Researcher: The target is a DUF2187 family protein from Bacillaceae, with this sequence: MQIAKIGQTIKTSLGIKGIVDKVTENAVIIDILANPTDKEFGNDRTVVNHKNYTIIKSKPQFRSVINQRK

The starting design is a 93-residue minibinder: SEKEALELLKEVKKEAKKAPKATGELVMLVISVMSKRQKVEFLTRVLNAYKKGDYKGALRVVGNFAQFLTEKDLKAILNVIIRAIRRMLKRNQ

This is the structural model for those sequences.
């Protein structure tokens, strides 16, 4: 069983895709990228048990951070 | 009420610290992904189910707010919340 790392993209058992923001012993928190379901998730985030996802992009990606230099 | 739910939130955090490490961590993760409004709604619904003696209903509420956890995870989380409810209600007698 492969555990996701921060920045990797996962797909949950219901087809929700997200970027891992935090990793704990039993679960990850993801920032949701795509939600094909009728379920709403507050703040576009959810907790996913390691048994309930697969890794679909191994290269780290960070969704919400935009750094602007002027 | 919102005031009662926020008091319960404080008690839940205290009980999570006393729980086994993995369980306390799960509780704090679930709470951390919720807005203040969501925390109030979540805890109010669990409290109402508890007052009705509806354990399965309370567990269903936890599952609705944590869709990708296992039944074992949901039961562990609910047990922490129930302990917090009992402490809060005893204090408020």
């Amino acid at each position: 069983m492969q555990i996701a790392k921060i920045g990797q993209t996962i797909k949950t058992s219901l087809g929700i895709k997200g970027i891992v923001d935090k990793v704990t012993e039993n679960a990850v928190i993801i920032d949701i990228l795509a939600n094909p379901t009728d379920k709403e998730f507050g703040n576009d985030r959810t907790v996913v048990n390691h048994k309930n996802y697969t890794i679909i992009k191994s290269k780290p990606q960070f969704r919400s951070v935009i750094n602007q230099r002027k | 009420s919102e005031k009662e739910a926020l008091e319960l939130l404080k008690e839940v955090k205290k009980e999570a610290k006393k729980a086994p490490k993995a369980t306390g961590e799960l509780v704090m993760l679930v709470i951390s992904v919720m807005s203040k409004r969501q925390k109030v709604e979540f805890l109010t619904r669990v409290l109402n189910a508890y007052k009705k003696g509806d354990y399965k209903g309370a567990l269903r509420v936890v599952g609705n707010f944590a869709q990708f956890l296992t039944e074992k995870d949901l039961k562990a989380i609910l047990n922490v919340i129930i302990r917090a409810i009992r402490r809060m209600l005893k204090r408020n007698q």

How does it sit?

Modeller: Its second helix lays Leu29 and Val33 against the target's Ile29 and Val47, with binder Glu25 beside target Thr24. A binder loop, Gln67 to Thr70, runs along the target strand bearing Val48 and Asn49. From that loop Phe68 reaches target Thr12, Leu14 and Ile16, while binder Asp73 hydrogen-bonds to Asn49. All structures and binding changes here are computed by a prediction model, not measured.

Researcher: Should mutating the binder's glutamate 25 to glutamine and phenylalanine 68 to histidine be avoided?

Modeller: Not necessarily; the pair is predicted to be neutral. Gln25 removes a negative charge near the target's own Glu25 but only grazes Thr24. His68 gains a hydrogen bond to target Thr12 and loses Ile16 and Thr46. Gains and losses may cancel, and the starting sequence remains the working design.

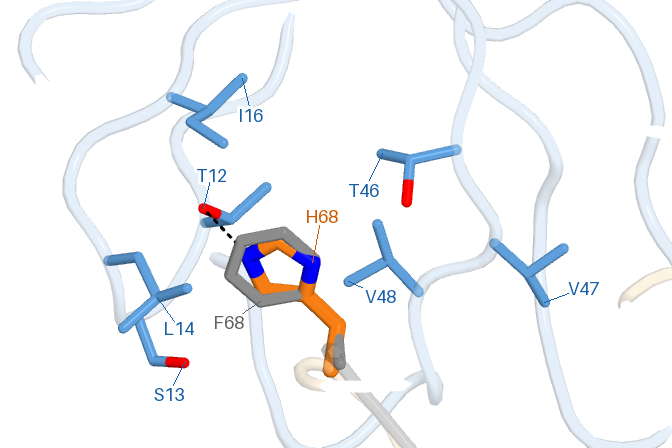
Phenylalanine 68 to histidine, with the old side chain gray, the new one orange, and target residues including Thr12, Leu14 and Val48 blue. Dashes in these pictures mark polar contacts in a single prediction; only those that persist from model to model count as bonds in the text.

Researcher: Does leucine 29 to lysine leave binding intact?

Modeller: No, it is predicted to impair binding. Leu29 lies against target Lys22, Thr24, Ile29 and Val47, whereas the lysine mutant cannot be placed reliably. A positive charge probably suits neither the hydrophobic patch nor the neighbouring Lys22. Leucine stays.

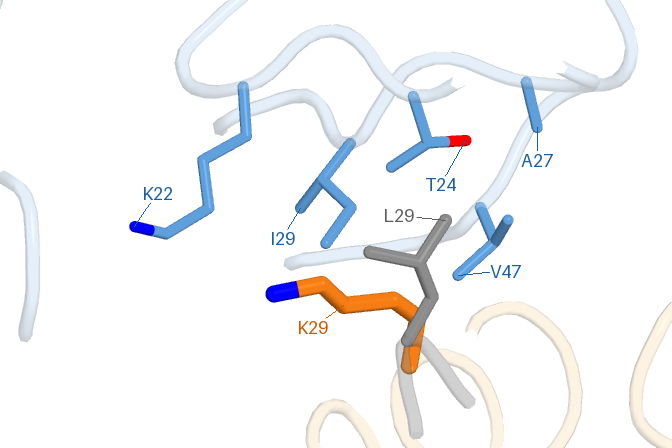
Leucine 29 to lysine, beside target Lys22, Ile29 and Val47.

Researcher: Tell me if glutamine 38 to arginine compromises binding.

Modeller: No, predicted binding is intact. Gln38, in the third helix, only brushes target Gly42 and Asn43, and arginine finds no lasting partner. There seems little to lose at this edge, and the working design is unchanged.

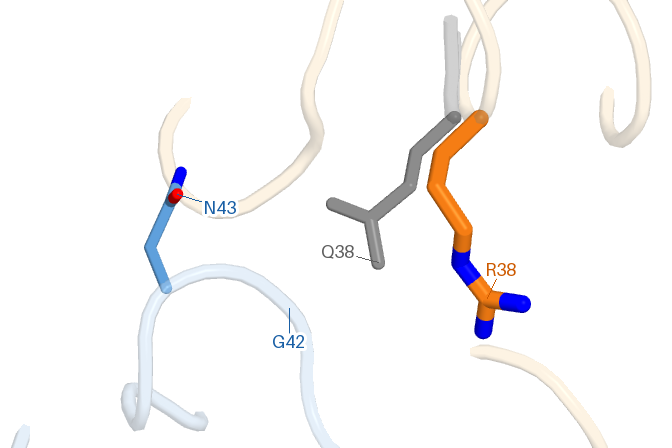
Glutamine 38 to arginine, near target Gly42 and Asn43.

Researcher: Tell me plainly whether phenylalanine 68 to leucine helps or harms.

Modeller: It helps predicted binding. Leucine gives up target Ile16, Phe41 and Thr46, but keeps Thr12, Leu14 and Val48, along with the backbone hydrogen bonds to Asn49 and Asn52. I infer that a smaller, still hydrophobic side chain fits more comfortably, even though it touches less. Leu68 joins the working design.

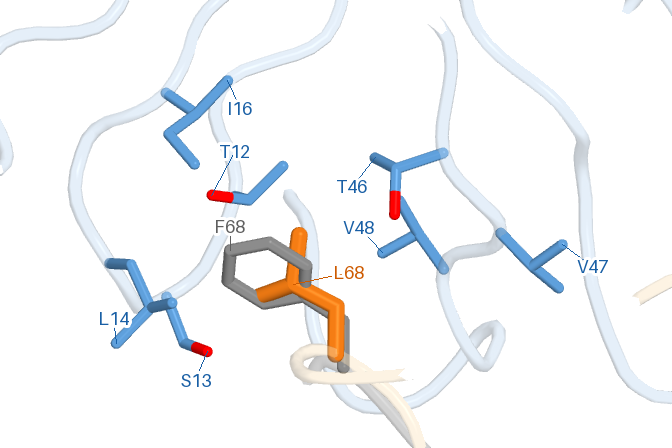
Phenylalanine 68 to leucine, among target Thr12, Leu14, Ile16 and Val48.

Researcher: Does phenylalanine 42 to methionine, with phenylalanine 65 to histidine, strengthen the binder's hold?

Modeller: Yes, the modelled hold is stronger. These positions, in the third and fourth helices, make no consistent target contact before or after, so the contacts don't explain it. Neither mutation can be credited alone, and both are carried forward.

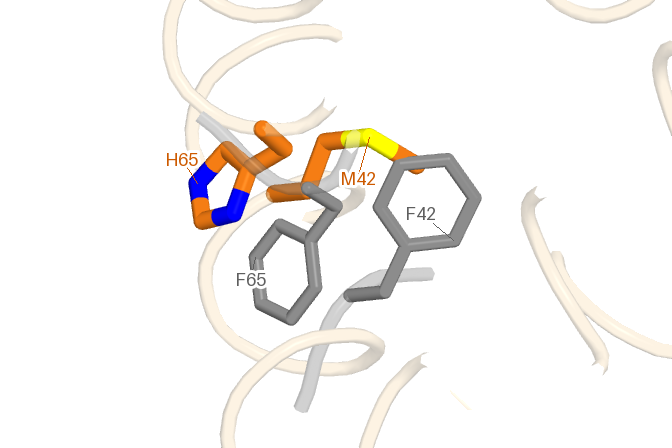
Phenylalanine 42 to methionine and phenylalanine 65 to histidine, with no target residue close enough to draw.

Researcher: Would leucine 29 to aspartate, plus aspartate 73 to glutamine, strengthen the grip?

Modeller: No, the predicted grip weakens greatly, and no dependable bound arrangement emerges. Aspartate would put a charge against target Ile29 and Val47, while glutamine could disturb the hydrogen bond from position 73 to target Asn49. Either might be responsible, and neither is kept.

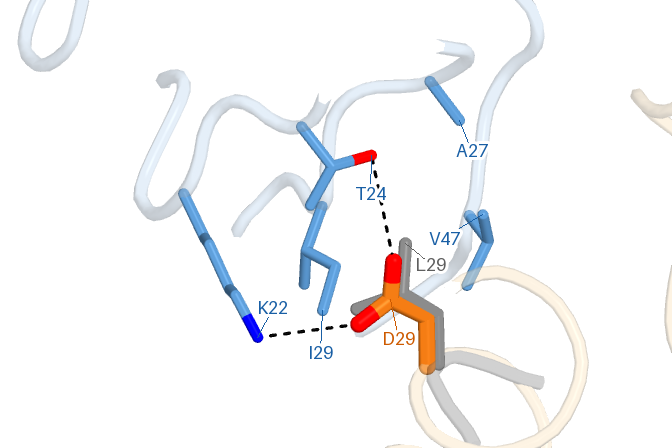
Leucine 29 to aspartate, beside target Lys22, Ile29 and Val47.

Researcher: Should leucine 68 to serine be avoided?

Modeller: Yes, predicted binding drops sharply. Serine retains the backbone hydrogen bonds and touches target Val48, but loses Thr12 and Leu14. The backbone bonds alone appear insufficient without a side chain large enough to cover that surface. Leu68 stays.

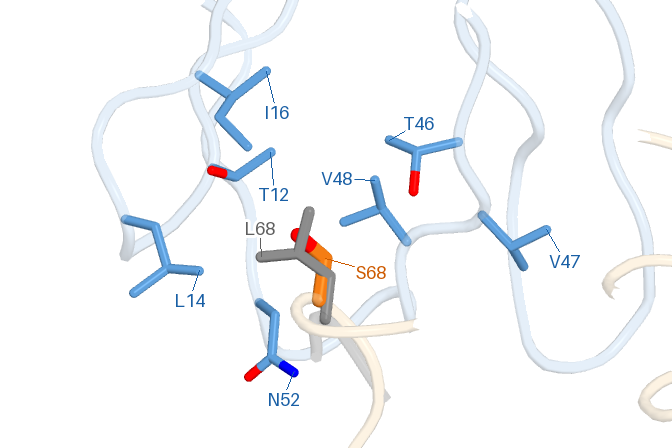
Leucine 68 to serine, with target Thr12, Leu14 and Val48.

Researcher: Does leucine 68 to isoleucine, together with aspartate 73 to glutamate, leave binding intact?

Modeller: No, it is expected to impair binding severely, and the mutant's placement is uncertain. Isoleucine branches next to the backbone, which could crowd the loop's pairing with target Asn49. The longer glutamate could misalign the hydrogen bond Asp73 makes to that same residue. The effects can't be separated, so both are dropped.

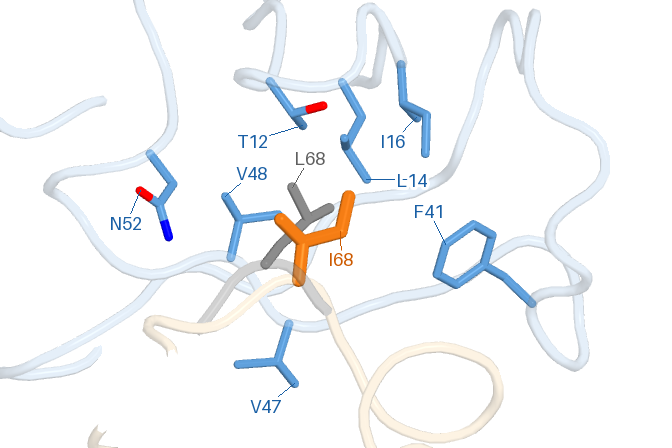
Leucine 68 to isoleucine, with target Thr12, Leu14, Val48 and Asn52.

Researcher: Tell me if glutamate 25 to glycine compromises binding.

Modeller: Yes, predicted binding is badly compromised. In the working design this glutamate only skims target Thr24 and Glu25, and glycine loses even that. So small a contact hardly explains the drop. Glycine may loosen the second helix, which would fit the earlier tolerance of helix-friendly glutamine in a double mutant. Glutamate remains.

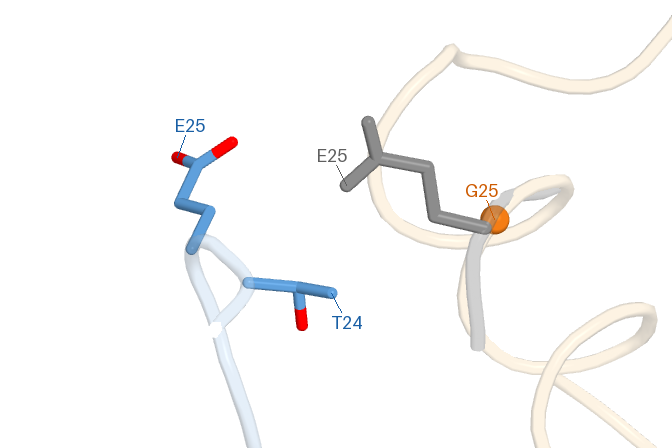
The binder's glutamate 25 to glycine, opposite target Thr24 and Glu25.

Researcher: Tell me plainly whether leucine 29 to alanine helps or harms.

Modeller: It helps, according to the prediction. Alanine keeps target Ile29 and Val47 while releasing Lys22 and Thr24. Binder Val33 loses target Ile29, but binder Ala22 now meets target Glu25, and binder Glu25 rests on Thr24 and hydrogen-bonds to the backbone of target Glu25. A small nonpolar residue seems to let the helix settle differently, without the charge that lysine or aspartate brings. Ala29 enters the working design.

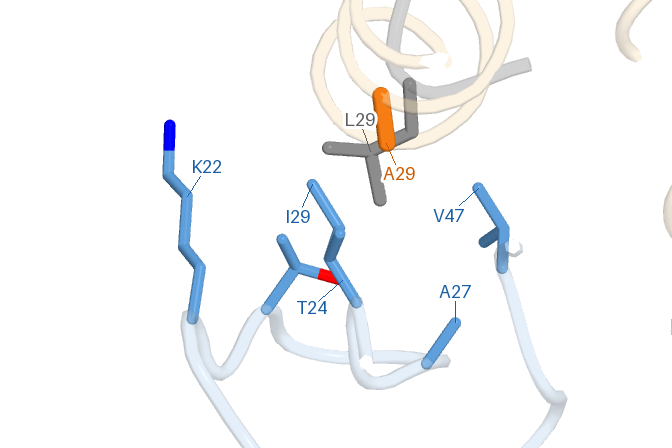
Leucine 29 to alanine, facing target Thr24, Ile29 and Val47.

Researcher: Does leucine 74 to histidine strengthen the hold on the target?

Modeller: Yes, it strengthens predicted binding. Position 74 follows Asp73 in the fifth helix, but neither leucine nor histidine engages the target steadily. Any effect is presumably indirect, since the contacts offer no explanation. His74 is carried forward.

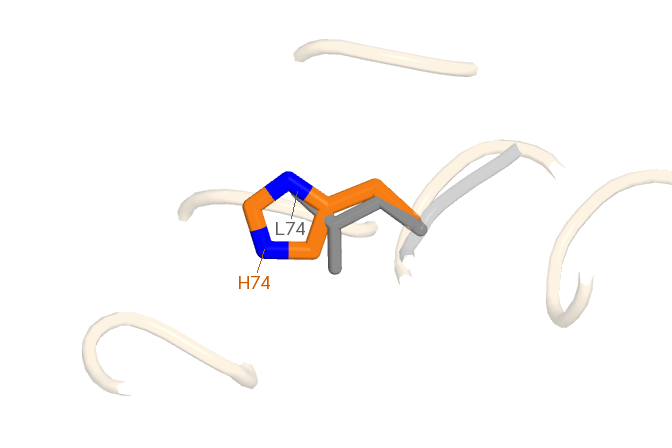
Leucine 74 to histidine, with no target residue near enough to show.

Researcher: Would leucine 69 to phenylalanine strengthen the grip?

Modeller: No, the computed grip is much weaker. In the working design, Leu69 nestles against target Val47, Val48 and Asn49, while the mutant has no trustworthy position on the target. A rigid ring may be too bulky where the loop meets the strand. Leucine is retained.

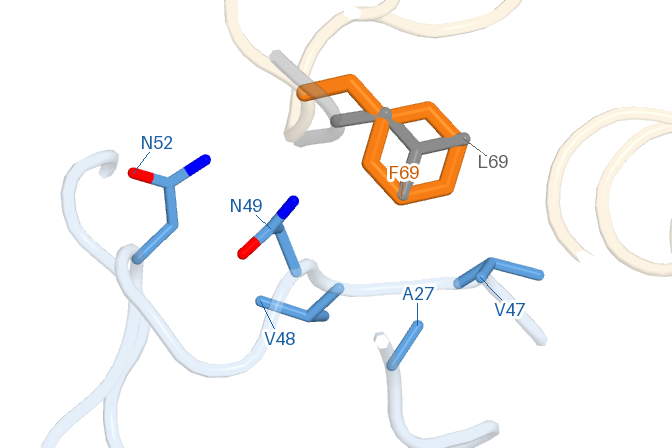
Leucine 69 to phenylalanine, next to target Val47, Val48 and Asn49.

Researcher: Should leucine 69 to tryptophan be avoided?

Modeller: Yes, predicted binding falls steeply, again without a reliable complex. Tryptophan puts an even larger ring where leucine meets target Val47 through Asn49. That supports the idea that space is limited and hydrophobicity alone is not enough. The working design stands.

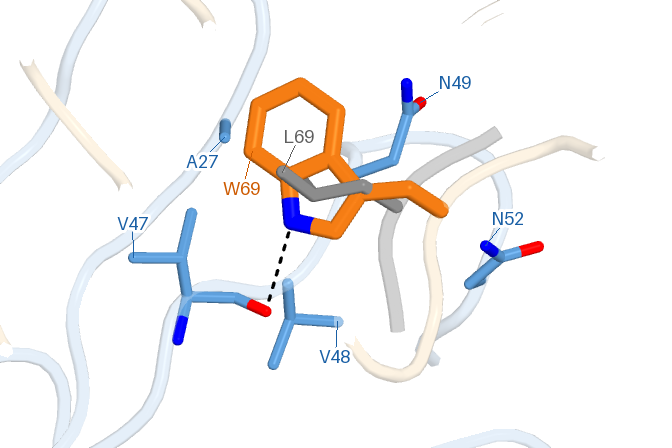
Leucine 69 to tryptophan, alongside target Val47, Val48 and Asn49.

Researcher: Does methionine 88 to phenylalanine leave binding intact?

Modeller: Yes, predicted binding is essentially untouched. This position lies far along the fifth helix, and neither side chain stays in contact with the target, which may be why the ring is tolerated. Met88 is kept.

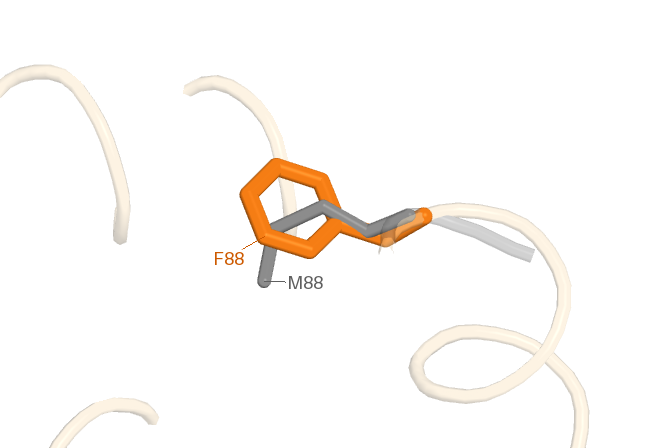
Methionine 88 to phenylalanine, with no target residue within drawing range.

Researcher: Tell me if glutamine 38 to lysine, combined with leucine 69 to phenylalanine, compromises binding.

Modeller: Yes, heavily in the prediction, and the docking becomes uncertain. Gln38 only glances off target Glu40 and Gly42, whereas Leu69 sits against the strand. Phe69 alone already gives a large predicted loss, so it is the likely cause, and lysine brings no evident rescue. Neither is adopted.

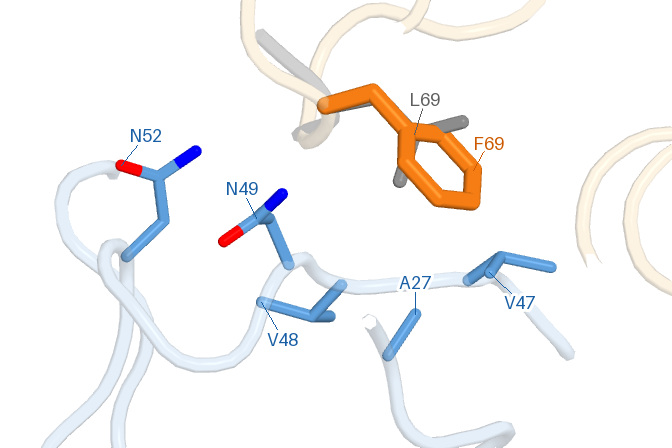
Leucine 69 to phenylalanine, near target Ala27, Val47 and Asn49.

Researcher: Tell me plainly whether leucine 68 to histidine helps or harms.

Modeller: It harms predicted binding. Histidine keeps leucine's contacts, adds target Ile16 and Phe41, and hydrogen-bonds to Thr12. Burying a polar ring among mostly hydrophobic residues may cost more than that bond returns. This fits the earlier neutral pair, where histidine replaced the less favorable phenylalanine. Leu68 remains.

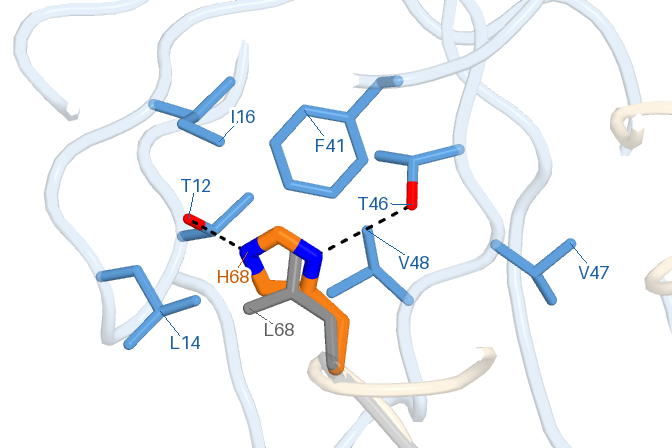
Leucine 68 to histidine, amid target Thr12, Leu14, Ile16 and Phe41.

Researcher: Does the binder's lysine 39 to leucine strengthen its hold?

Modeller: No, predicted binding stays roughly where it was. Neither residue at this third-helix position has a persistent target partner, so the added hydrophobic surface apparently has nothing to meet. Lysine stays.

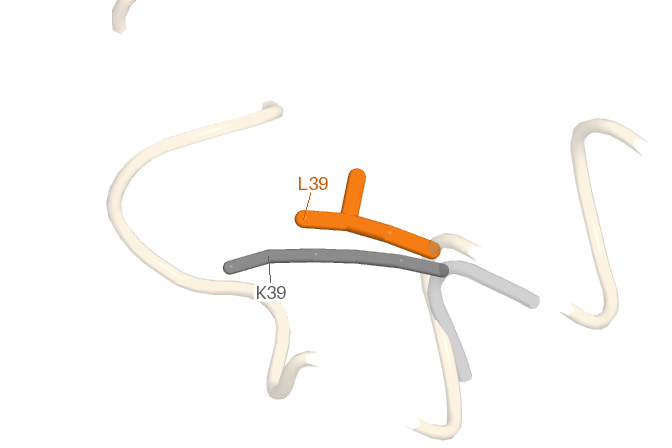
The binder's lysine 39 to leucine, with no target residue close enough to appear.

Researcher: Would the binder's arginine 45 to lysine strengthen its grip?

Modeller: No, the expected grip is about the same. The mutation preserves a positive charge in the third helix, and neither side chain makes regular contact with the target. The working design keeps arginine.

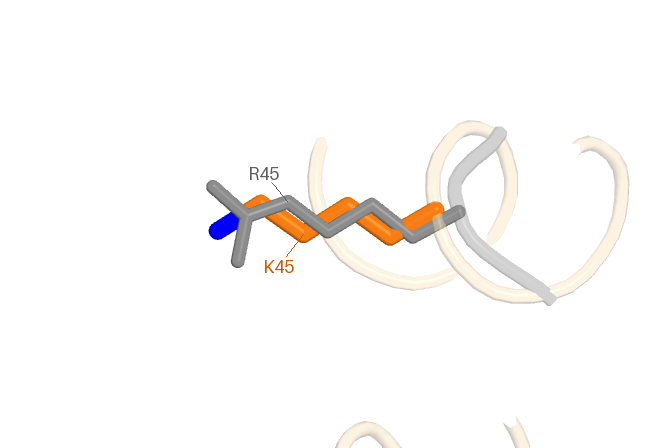
The binder's arginine 45 to lysine, with no target residue nearby to draw.

Researcher: Which design comes out best overall?

Modeller: The one carrying Ala29, Met42, His65, Leu68 and His74. It is predicted to bind far better than the start, with a confidently modelled interface. Its sequence is: SEKEALELLKEVKKEAKKAPKATGELVMAVISVMSKRQKVEMLTRVLNAYKKGDYKGALRVVGNHAQLLTEKDHKAILNVIIRAIRRMLKRNQ

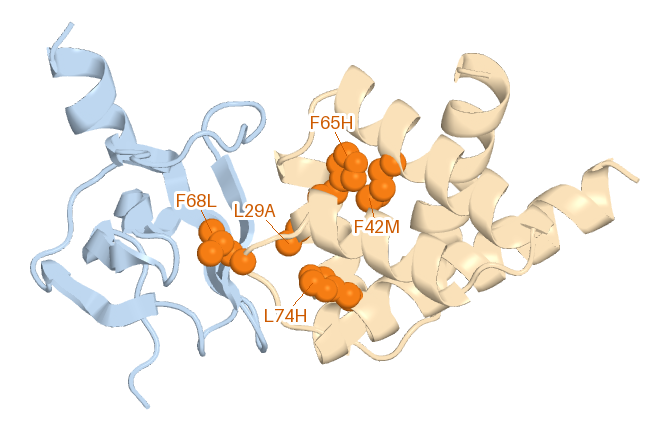
The whole final complex, with the target pale blue, the binder pale orange, and side chains that differ from the start as orange spheres.

Researcher: What does this target want from a binder?

Modeller: The predictions favor a loop fitted closely to the target strand from Val47 to Asn49. Leucine is the best residue tried at binder position 68, covering target Thr12, Leu14 and Val48 while its backbone bonds to Asn49 and Asn52. Leucine also suits position 69. Around them, binder Gln67 hydrogen-bonds to target Lys39, and Thr70 and Asp73 engage Asn49. Keeping Asp73 is prudent, though it is only ever changed alongside another residue.

On the second helix, they favor small, nonpolar alanine at 29 against target Ile29 and Val47, with Val33 against target Arg45 through Val47 and a helix-friendly residue such as glutamate at 25. Met42 and His65, as a pair, and His74 improve predicted binding without steady target contact.

They argue against charge at 29, glycine at 25, serine or histidine in place of Leu68, and aromatic rings at 69. At both 29 and 68, a nonpolar side chain that fits does better in the predictions than a bigger one that touches more.